Antibody design against Head protein

Target sequence, Head protein: MAKKLKVVIVTPQIEKNLSWVALQGTNDIYGHKYLLTDDGKKHEIIGRATQSVEANKKKIVDLLIKGKFDYSSAELV

Starting antibody Fv: VH: QVQLVQSGAEVKKPGSSVKVSCKASGGIFKDYNIHWVRQAPGQGLEWMGIIFPLDNYAYYNQRFKGRVTITADESTSTAYMELSSLRSEDTAVYYCAREAIYSESDEDHPVWGQGTLVTVSS VL: DIVMTQTPLSLSVTPGQPASISCRSSQSLLYVDGSNRLHWYLQKPGQSPQLLIYEASNRASGVPDRFSGSGSGTDFTLKISRVEAEDVGVYYCMQKLQFPRTFGQGTKLEIK

Co-folded model of the target and the binder:
Amino acid sequence: MAKKLKVVIVTPQIEKNLSWVALQGTNDIYGHKYLLTDDGKKHEIIGRATQSVEANKKKIVDLLIKGKFDYSSAELV
Amino acid sequence: QVQLVQSGAEVKKPGSSVKVSCKASGGIFKDYNIHWVRQAPGQGLEWMGIIFPLDNYAYYNQRFKGRVTITADESTSTAYMELSSLRSEDTAVYYCAREAIYSESDEDHPVWGQGTLVTVSS
Amino acid sequence: DIVMTQTPLSLSVTPGQPASISCRSSQSLLYVDGSNRLHWYLQKPGQSPQLLIYEASNRASGVPDRFSGSGSGTDFTLKISRVEAEDVGVYYCMQKLQFPRTFGQGTKLEIK
Repeated sequence: MAKKLKVVIVTPQIEKNLSWVALQGTNDIYGHKYLLTDDGKKHEIIGRATQSVEANKKKIVDLLIKGKFDYSSAELV
Repeated sequence: QVQLVQSGAEVKKPGSSVKVSCKASGGIFKDYNIHWVRQAPGQGLEWMGIIFPLDNYAYYNQRFKGRVTITADESTSTAYMELSSLRSEDTAVYYCAREAIYSESDEDHPVWGQGTLVTVSS
Repeated sequence: DIVMTQTPLSLSVTPGQPASISCRSSQSLLYVDGSNRLHWYLQKPGQSPQLLIYEASNRASGVPDRFSGSGSGTDFTLKISRVEAEDVGVYYCMQKLQFPRTFGQGTKLEIK
């Protein structure tokens, strides 16, 4: 069952029309291409920041997507 | 054993371009992000950009105003950095550095290439 | 961009004596995971940079225990309890909180 993950912080890169999205709840990032939000939209993952050791322990991943991201949760799909 | 081997030193004229290669061995190429960092003679370190080979996307330091292109070729496990419209100020040692995306252990320190001297002179 | 400011820029030390290098960032380097995204590198003469300290206070594998890092938020310190001849080189702090990655100006350590 796909799990809805909490968005912990969004860091906009306005000049580049990009957003860094920090999600908590999983370290499983290799097999997924999108963030699926409650409005049914898919947001393509275009970058995956290197995790710190502490982030790995807390299951926090930091993902780059195109555009603005104004959501409090998402699924990895 | 993880290693990054860079292409040899180059001498270039102002206005030309240079393309530096960085061949990675060890591990699965797409499991790593590759950074480029340069160092002018007697100066500090300057971050140029990163490629995310898994996502095939490059993110650049805006200081270079589109003069930098970073690419990767998974089939040869090689990353490239191309710097165009060269100026004398671009004379520097260019480093690649590799770090794992997934950090399951204390071995998340980056591995650096040996550096490539690029000299821009007329 | 996060500005990283190191002091001093140059340090001349008698072997066996302590050394201390300060690094200040223009904004907090504390990440949501509770870690400070501040790293210390040493570049020995003629070599590529090598990691000394990650996440403000953790020694990288193989780094002697005479090296220690401390601090949080915007103020960080690297200490060498007893400087040895092999410690000569340039020390850089680097923030790993956001892109672009940015480095301090470097602190050149020399032996008197």

The heavy chain meets the target's strands around Trp20 and Ile46 to Arg48, while its CDR-H3 loop lies along target Asn27, Tyr30, Thr50 and Gln51. The light chain reaches a hydrophobic target patch at Val8, Ile9 and Ile60, and the helix from Val53 to Lys58.

Antibody residues are always marked heavy or light, and unmarked residues belong to the target. Numbering is sequential along each chain. All structures and binding effects here are computed predictions, with none measured in a laboratory. Each round is compared with the parent sequence, the best design so far, and its swaps carry forward only if they improve on it.

Q: What does heavy I101V/D108E with light V32Y do? Heavy Ile101 shares a backbone hydrogen bond with Gln51, heavy Asp108 grazes Gln51 and Val53, and light Val32 rests on the hydrophobic patch.

A: It underperforms in silico. Heavy Val101 bonds to the Thr50 backbone instead and touches Tyr30 and Arg48, heavy Glu108 finds no lasting partner, and light Tyr32 loses Ile60. No single swap can be blamed.

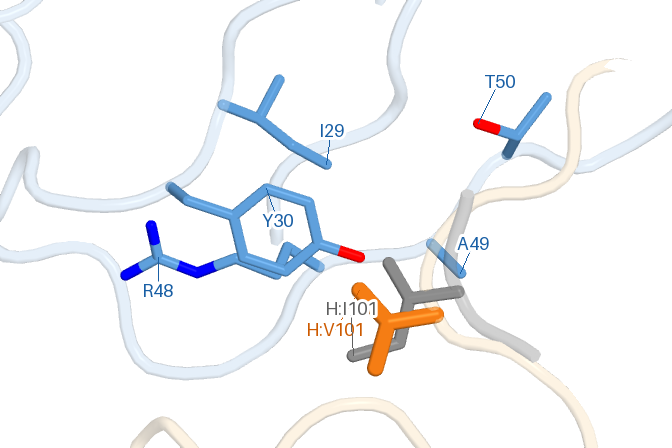
Heavy I101V near target Tyr30, Arg48 and Thr50, with the old side chain gray, the new one orange and the target blue. Dashes in these pictures mark polar contacts in a single prediction; the discussion ignores those that don't recur across predictions.

Q: How does light V32S fare, replacing the valine against Val8, Ile9 and Ile60?

A: It is predicted to be severely damaging. The serine only brushes those residues, probably because it is too small and polar to cover a greasy surface.

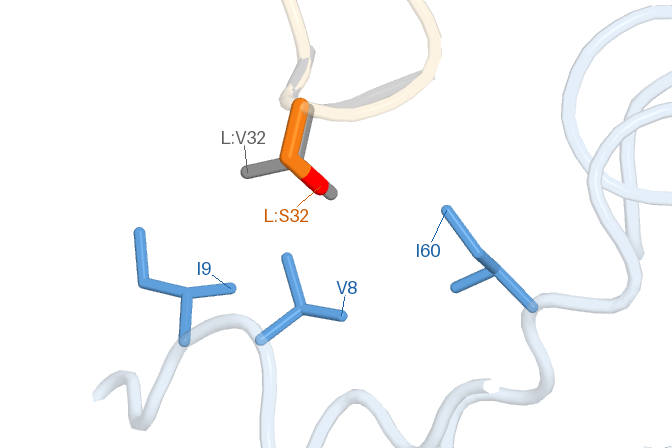
Light V32S beside target Val8, Ile9 and Ile60.

Q: What about heavy L54A/D108E with light V32Y? Heavy Leu54, in CDR-H2, lies against Tyr30 and Arg48, heavy Asp108 skims Gln51 and Val53, and light Val32 covers the patch.

A: This round underperforms in silico. Heavy Ala54 hardly reaches Arg48, heavy Glu108 has no stable contact, and light Tyr32 keeps only Val8 and Ile9. Lost hydrophobic packing may outweigh new light-chain contacts with Asp62 and Ser52.

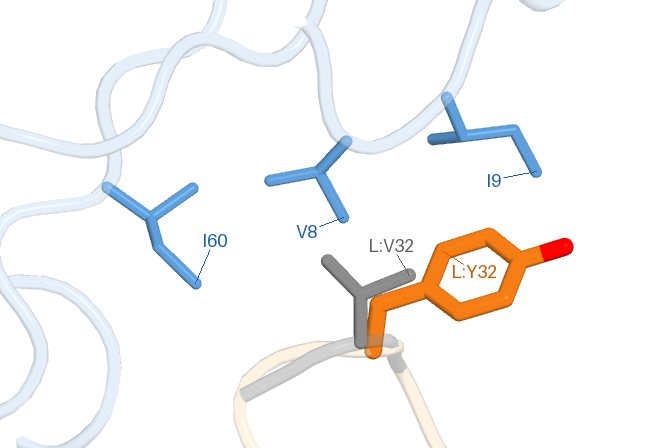
Light V32Y beside target Val8, Ile9 and Ile60.

Q: Light Phe99, in CDR-L3, leans on Trp20. What follows from light F99L?

A: The swap is predicted to be advantageous and enters the parent sequence. The leucine keeps Trp20, and its backbone hydrogen-bonds to Gln13, while the heavy chain gains contacts with Glu15 and Leu18. A smaller side chain may let this target loop settle closer.

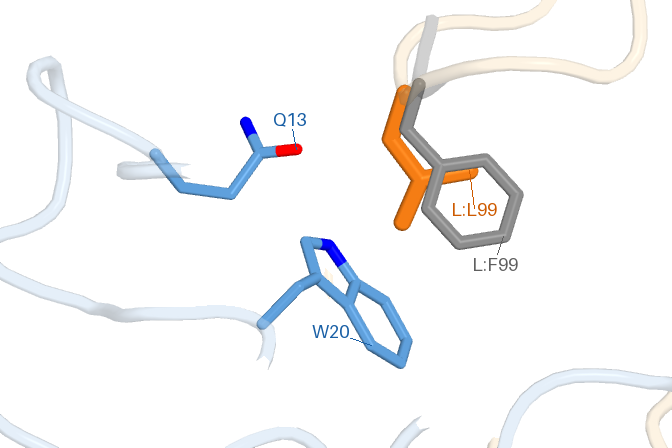
Light F99L with target Gln13 and Trp20.

Q: How does heavy I101W/Y102T with light E55Y compare? Heavy Ile101 bonds to the Gln51 backbone, and heavy Tyr102 touches Asn27, Tyr30, Gln51 and Asn56. Light Glu55 meets Ser52 and bonds to the Val53 backbone.

A: It underperforms in silico. Heavy Trp101 rests on Tyr30, heavy Thr102 only grazes Thr50 and Gln51, and light Tyr55 keeps just Ser52. All three positions lose hydrogen bonds, a plausible cause.

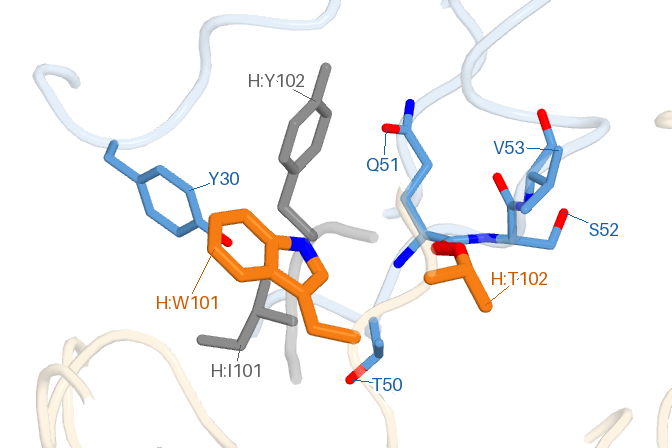
Heavy I101W/Y102T near target Tyr30, Thr50 and Gln51, with the old binder overlaid on the new pose.

Q: What does heavy Y102V/S103K do? Heavy Tyr102 spans Asn27, Tyr30 and Gln51 and hydrogen-bonds to Asn56, as does the backbone of heavy Ser103.

A: The pair outperforms the parent sequence in silico, and both swaps stay. Heavy Val102 nestles among Asn27, Ile29 and Tyr30, with a backbone bond to Tyr30. Heavy Lys103 lies along Gln51, Ser52, Val53 and Asn56 and adds hydrogen bonds to Gln51. A compact residue followed by a long one seems to fit both surfaces, though a few contacts elsewhere go, including light Val32 with Ile60.

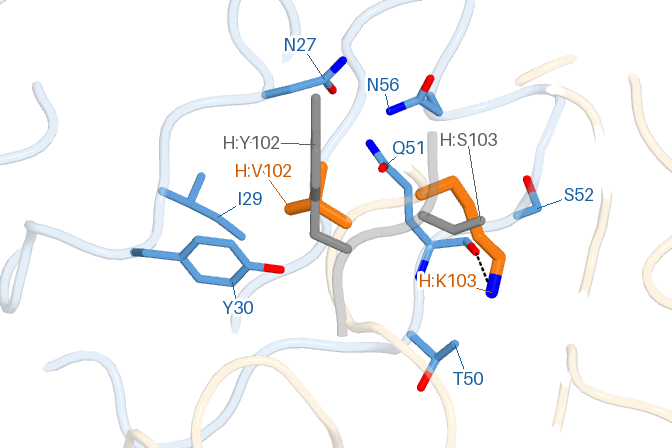
Heavy Y102V/S103K among target Asn27, Ile29, Tyr30, Gln51 and Asn56.

Q: What about heavy V102Y with light L99Y? Heavy Val102 sits against Asn27, Ile29 and Tyr30, and the light Leu99 backbone bonds to Gln13.

A: Together they are predicted to be highly damaging. Heavy Tyr102 trades Ile29 for Asn56 and light Tyr99 lies on Trp20, but the backbone bonds to Tyr30 and Gln13 disappear. The rings may hold the antibody backbone too far away.

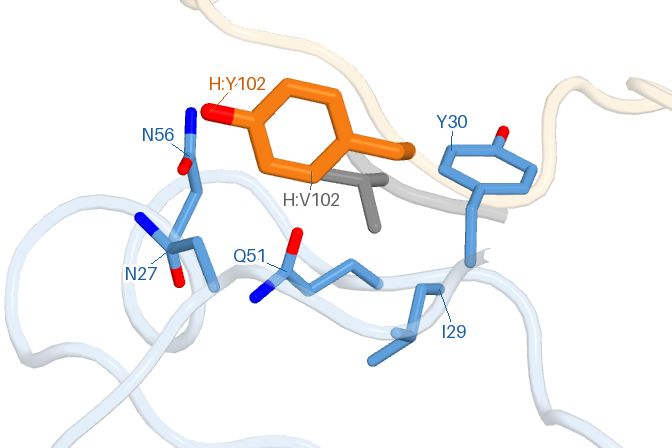
Heavy V102Y near target Asn27, Ile29, Tyr30 and Asn56.

Q: How does heavy K103S with light V32Y fare? The lysine runs along Gln51 to Val53 and Asn56, and the valine touches Val8 and Ile9.

A: It underperforms by a wide margin in silico. Heavy Ser103 retains only Gln51, and light Tyr32 exchanges Ile9 for Ile60. Serine is probably too short to reach the helix, although the tyrosine may share responsibility.

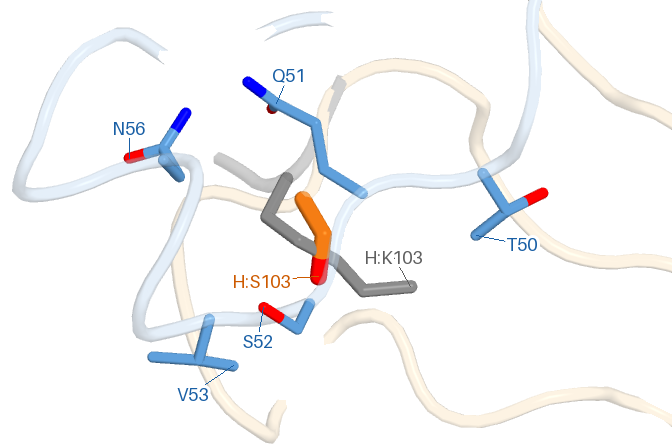
Heavy K103S beside target Gln51, Ser52, Val53 and Asn56.

Q: And heavy K30R/K103S with light L99Y? Heavy Lys30 has no regular partner, heavy Lys103 stretches from Gln51 to the helix, and light Leu99 bonds to Gln13.

A: This combination is predicted to be damaging. Heavy Arg30 stays unengaged, heavy Ser103 holds only Gln51, and light Tyr99 gives up Gln13 for Trp20. The latter two changes are the likelier causes.

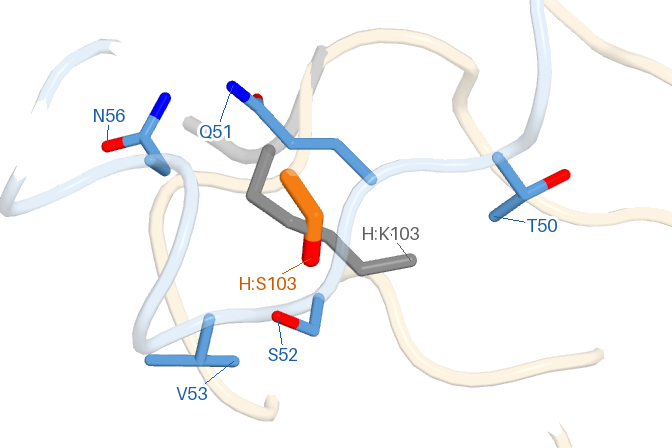
Heavy K103S with target Thr50 to Val53 and Asn56.

Q: What comes of heavy V102Y/K103S/D108E? The valine contacts Asn27, Ile29 and Tyr30, the lysine covers Gln51 to Val53 and Asn56, and the aspartate brushes Val53.

A: The round underperforms in silico. Heavy Tyr102 loses Ile29 and the bond to Tyr30, heavy Ser103 keeps only a backbone bond to Asn56, and heavy Glu108 skims Gln51 and Ser52. Undoing the earlier CDR-H3 pair probably explains the decline.

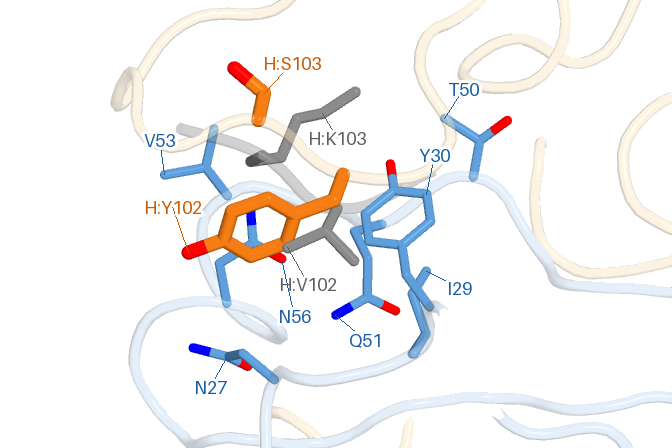
Heavy V102Y/K103S near target Ile29, Tyr30, Gln51 and Asn56.

Q: What does heavy D31R/P53V/A100P do? Heavy Asp31, in CDR-H1, touches Tyr30, heavy Pro53 has no lasting contact, and heavy Ala100 grazes Thr50 and Gln51.

A: It outperforms the parent sequence in silico, so all three swaps are kept. Heavy Arg31 stays on Tyr30, heavy Val53 remains unengaged, and the heavy Pro100 backbone bonds to Thr50. Heavy Asp106 now meets Val53 and light Tyr31 meets Asp62, although other hydrogen bonds to Thr50 and Gln51 vanish. Proline may stiffen CDR-H3 in a useful shape, but its share cannot be separated.

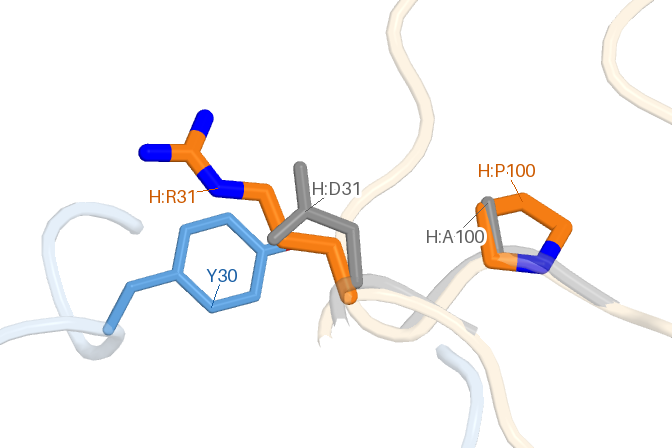
Heavy A100P/D31R with target Tyr30.

Q: How does heavy R31L/Y57K compare? The arginine rests on Tyr30, and the tyrosine, in CDR-H2, on Ile46 and Leu64.

A: It is predicted to be strongly damaging. Heavy Leu31 keeps Tyr30, but heavy Lys57 loses Leu64, and nearby heavy Tyr59 lets go of Gln13. Replacing a ring with a charged chain on hydrophobic strands is the more probable problem.

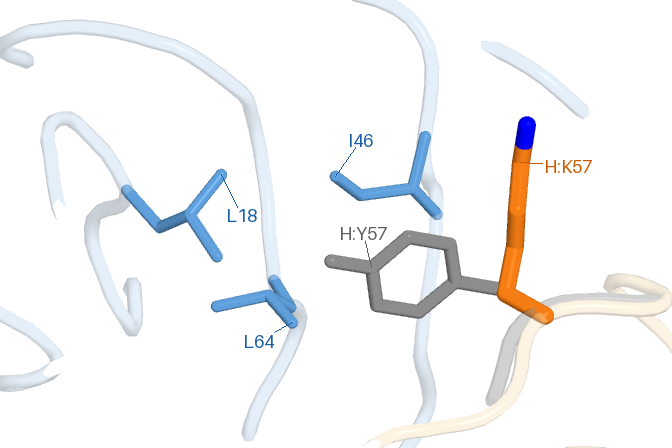
Heavy Y57K beside target Leu18, Ile46 and Leu64.

Q: Light Tyr31 lies against Ile9 and hydrogen-bonds to Asp62. What does light Y31H change?

A: The swap is predicted to be tolerated, with no gain, and is not kept. Histidine loses the packing but still bonds to Asp62, which may be what this position chiefly needs.

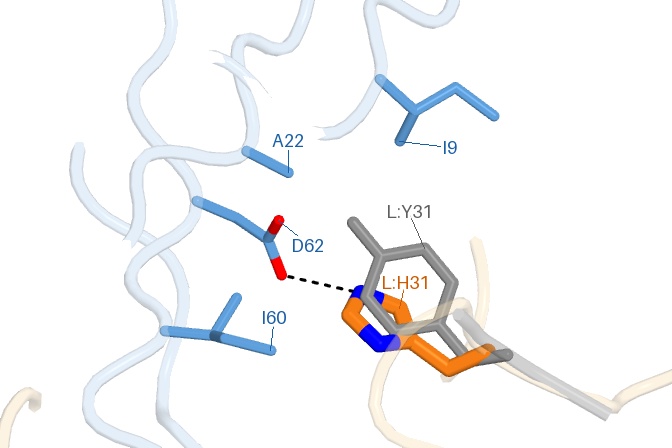
Light Y31H near target Ile9 and Asp62.

Q: What about heavy K103Y, where the lysine now contacts Ser52, Val53 and Asn56?

A: It roughly matches the parent sequence in silico, so lysine stays. The tyrosine lies on Gln51 and Val53, with backbone bonds to Gln51 and Asn56. Alongside the serine rounds, this suggests that reach matters more than charge.

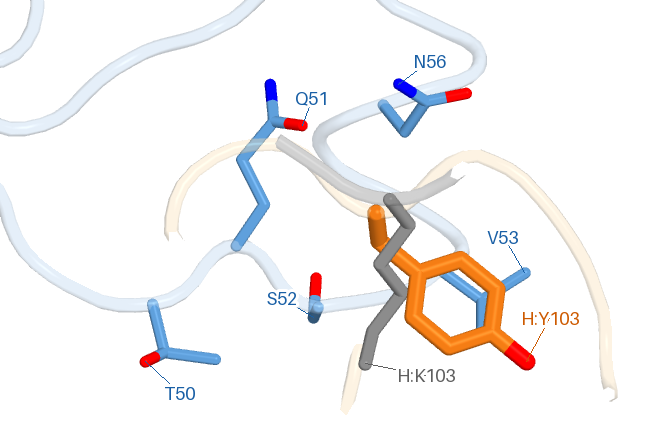
Heavy K103Y beside target Gln51, Val53 and Asn56.

Q: How does heavy R31F/V102Q with light S35H fare? Heavy Arg31 touches Tyr30, heavy Val102 meets Asn27, Ile29 and Tyr30, and light Ser35 rests on Glu54.

A: It underperforms sharply in silico. Heavy Phe31 and light His35 keep the same partners. Heavy Gln102 hydrogen-bonds to Asn27 and Asn56 but loses Ile29 and the bond to Tyr30, while heavy Lys103 loses its helix packing. A longer polar residue may displace the loop.

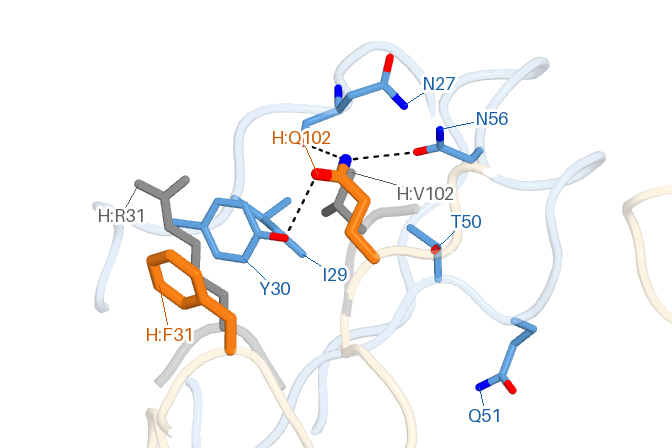
Heavy V102Q/R31F near target Asn27, Ile29, Tyr30 and Asn56.

Q: What does heavy R31Y do alone, replacing the arginine against Tyr30?

A: It is predicted to be tolerated, leaving the parent sequence unchanged. Tyrosine also lies on Tyr30, so a positive charge appears unnecessary here.

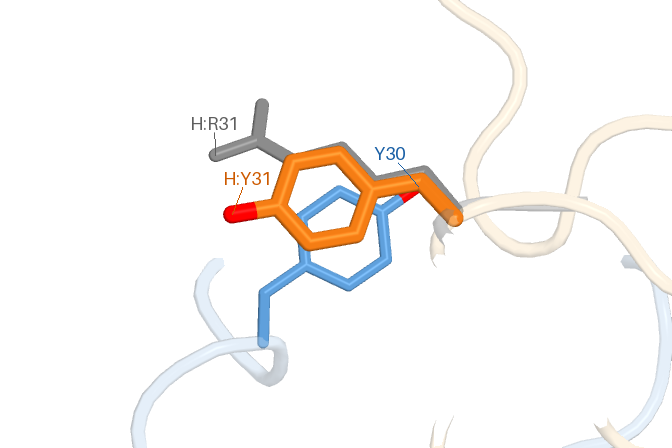
Heavy R31Y with target Tyr30.

Q: Heavy Leu54 sits against Tyr30 and Arg48. What follows from heavy L54M?

A: The two are about level in silico, and leucine remains. Methionine reaches the same residues, presumably because it offers similar hydrophobic bulk.

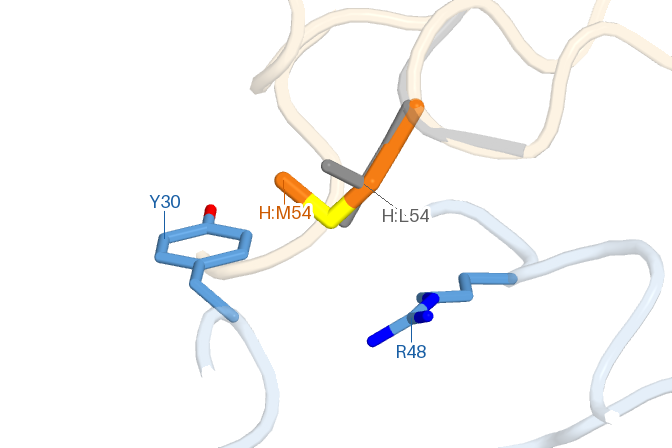
Heavy L54M beside target Tyr30 and Arg48.

The best design carries heavy D31R/P53V/A100P/Y102V/S103K and light F99L. It far outperforms the start in silico, and its interface is predicted with confidence.

Final sequence: VH: QVQLVQSGAEVKKPGSSVKVSCKASGGIFKRYNIHWVRQAPGQGLEWMGIIFVLDNYAYYNQRFKGRVTITADESTSTAYMELSSLRSEDTAVYYCAREPIVKESDEDHPVWGQGTLVTVSS VL: DIVMTQTPLSLSVTPGQPASISCRSSQSLLYVDGSNRLHWYLQKPGQSPQLLIYEASNRASGVPDRFSGSGSGTDFTLKISRVEAEDVGVYYCMQKLQLPRTFGQGTKLEIK

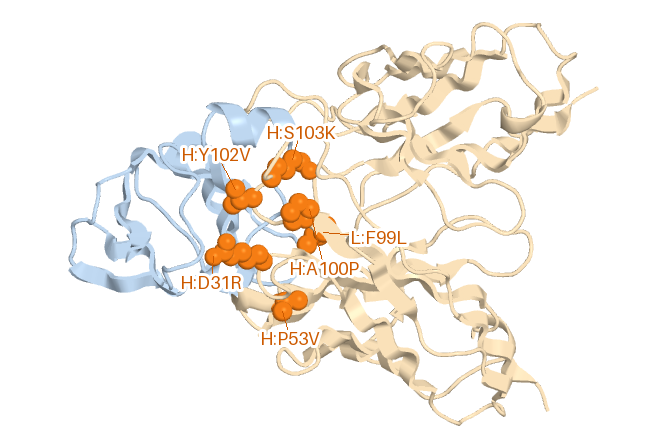
The final complex, with the target pale blue, the antibody pale orange and the side chains that differ from the start as orange spheres.

Against this target, the predictions favor a CDR-H3 whose backbone bonds to Tyr30, Thr50, Gln51 and Asn56, with compact valine at heavy 102 and a long residue, lysine or tyrosine, at heavy 103. Heavy Pro100 fits this arrangement, though it is tested only alongside other swaps. They also favor valine at light 32 for the hydrophobic patch, leucine at light 99, leucine or methionine at heavy 54, and tyrosine at heavy 57. Light 31 accepts tyrosine or histidine opposite Asp62, and heavy 31 accepts arginine or tyrosine. The modelled interface also includes polar anchors that no round varies, notably the heavy Asp55 salt bridge to Arg48 and light Asp33 at the helix.

The clearest thing to avoid is serine at light 32. On the evidence of combined swaps, the predictions also disfavor tyrosine at light 32 or 99, alanine at heavy 54, lysine at heavy 57, serine at heavy 103, and tyrosine or polar residues at heavy 102.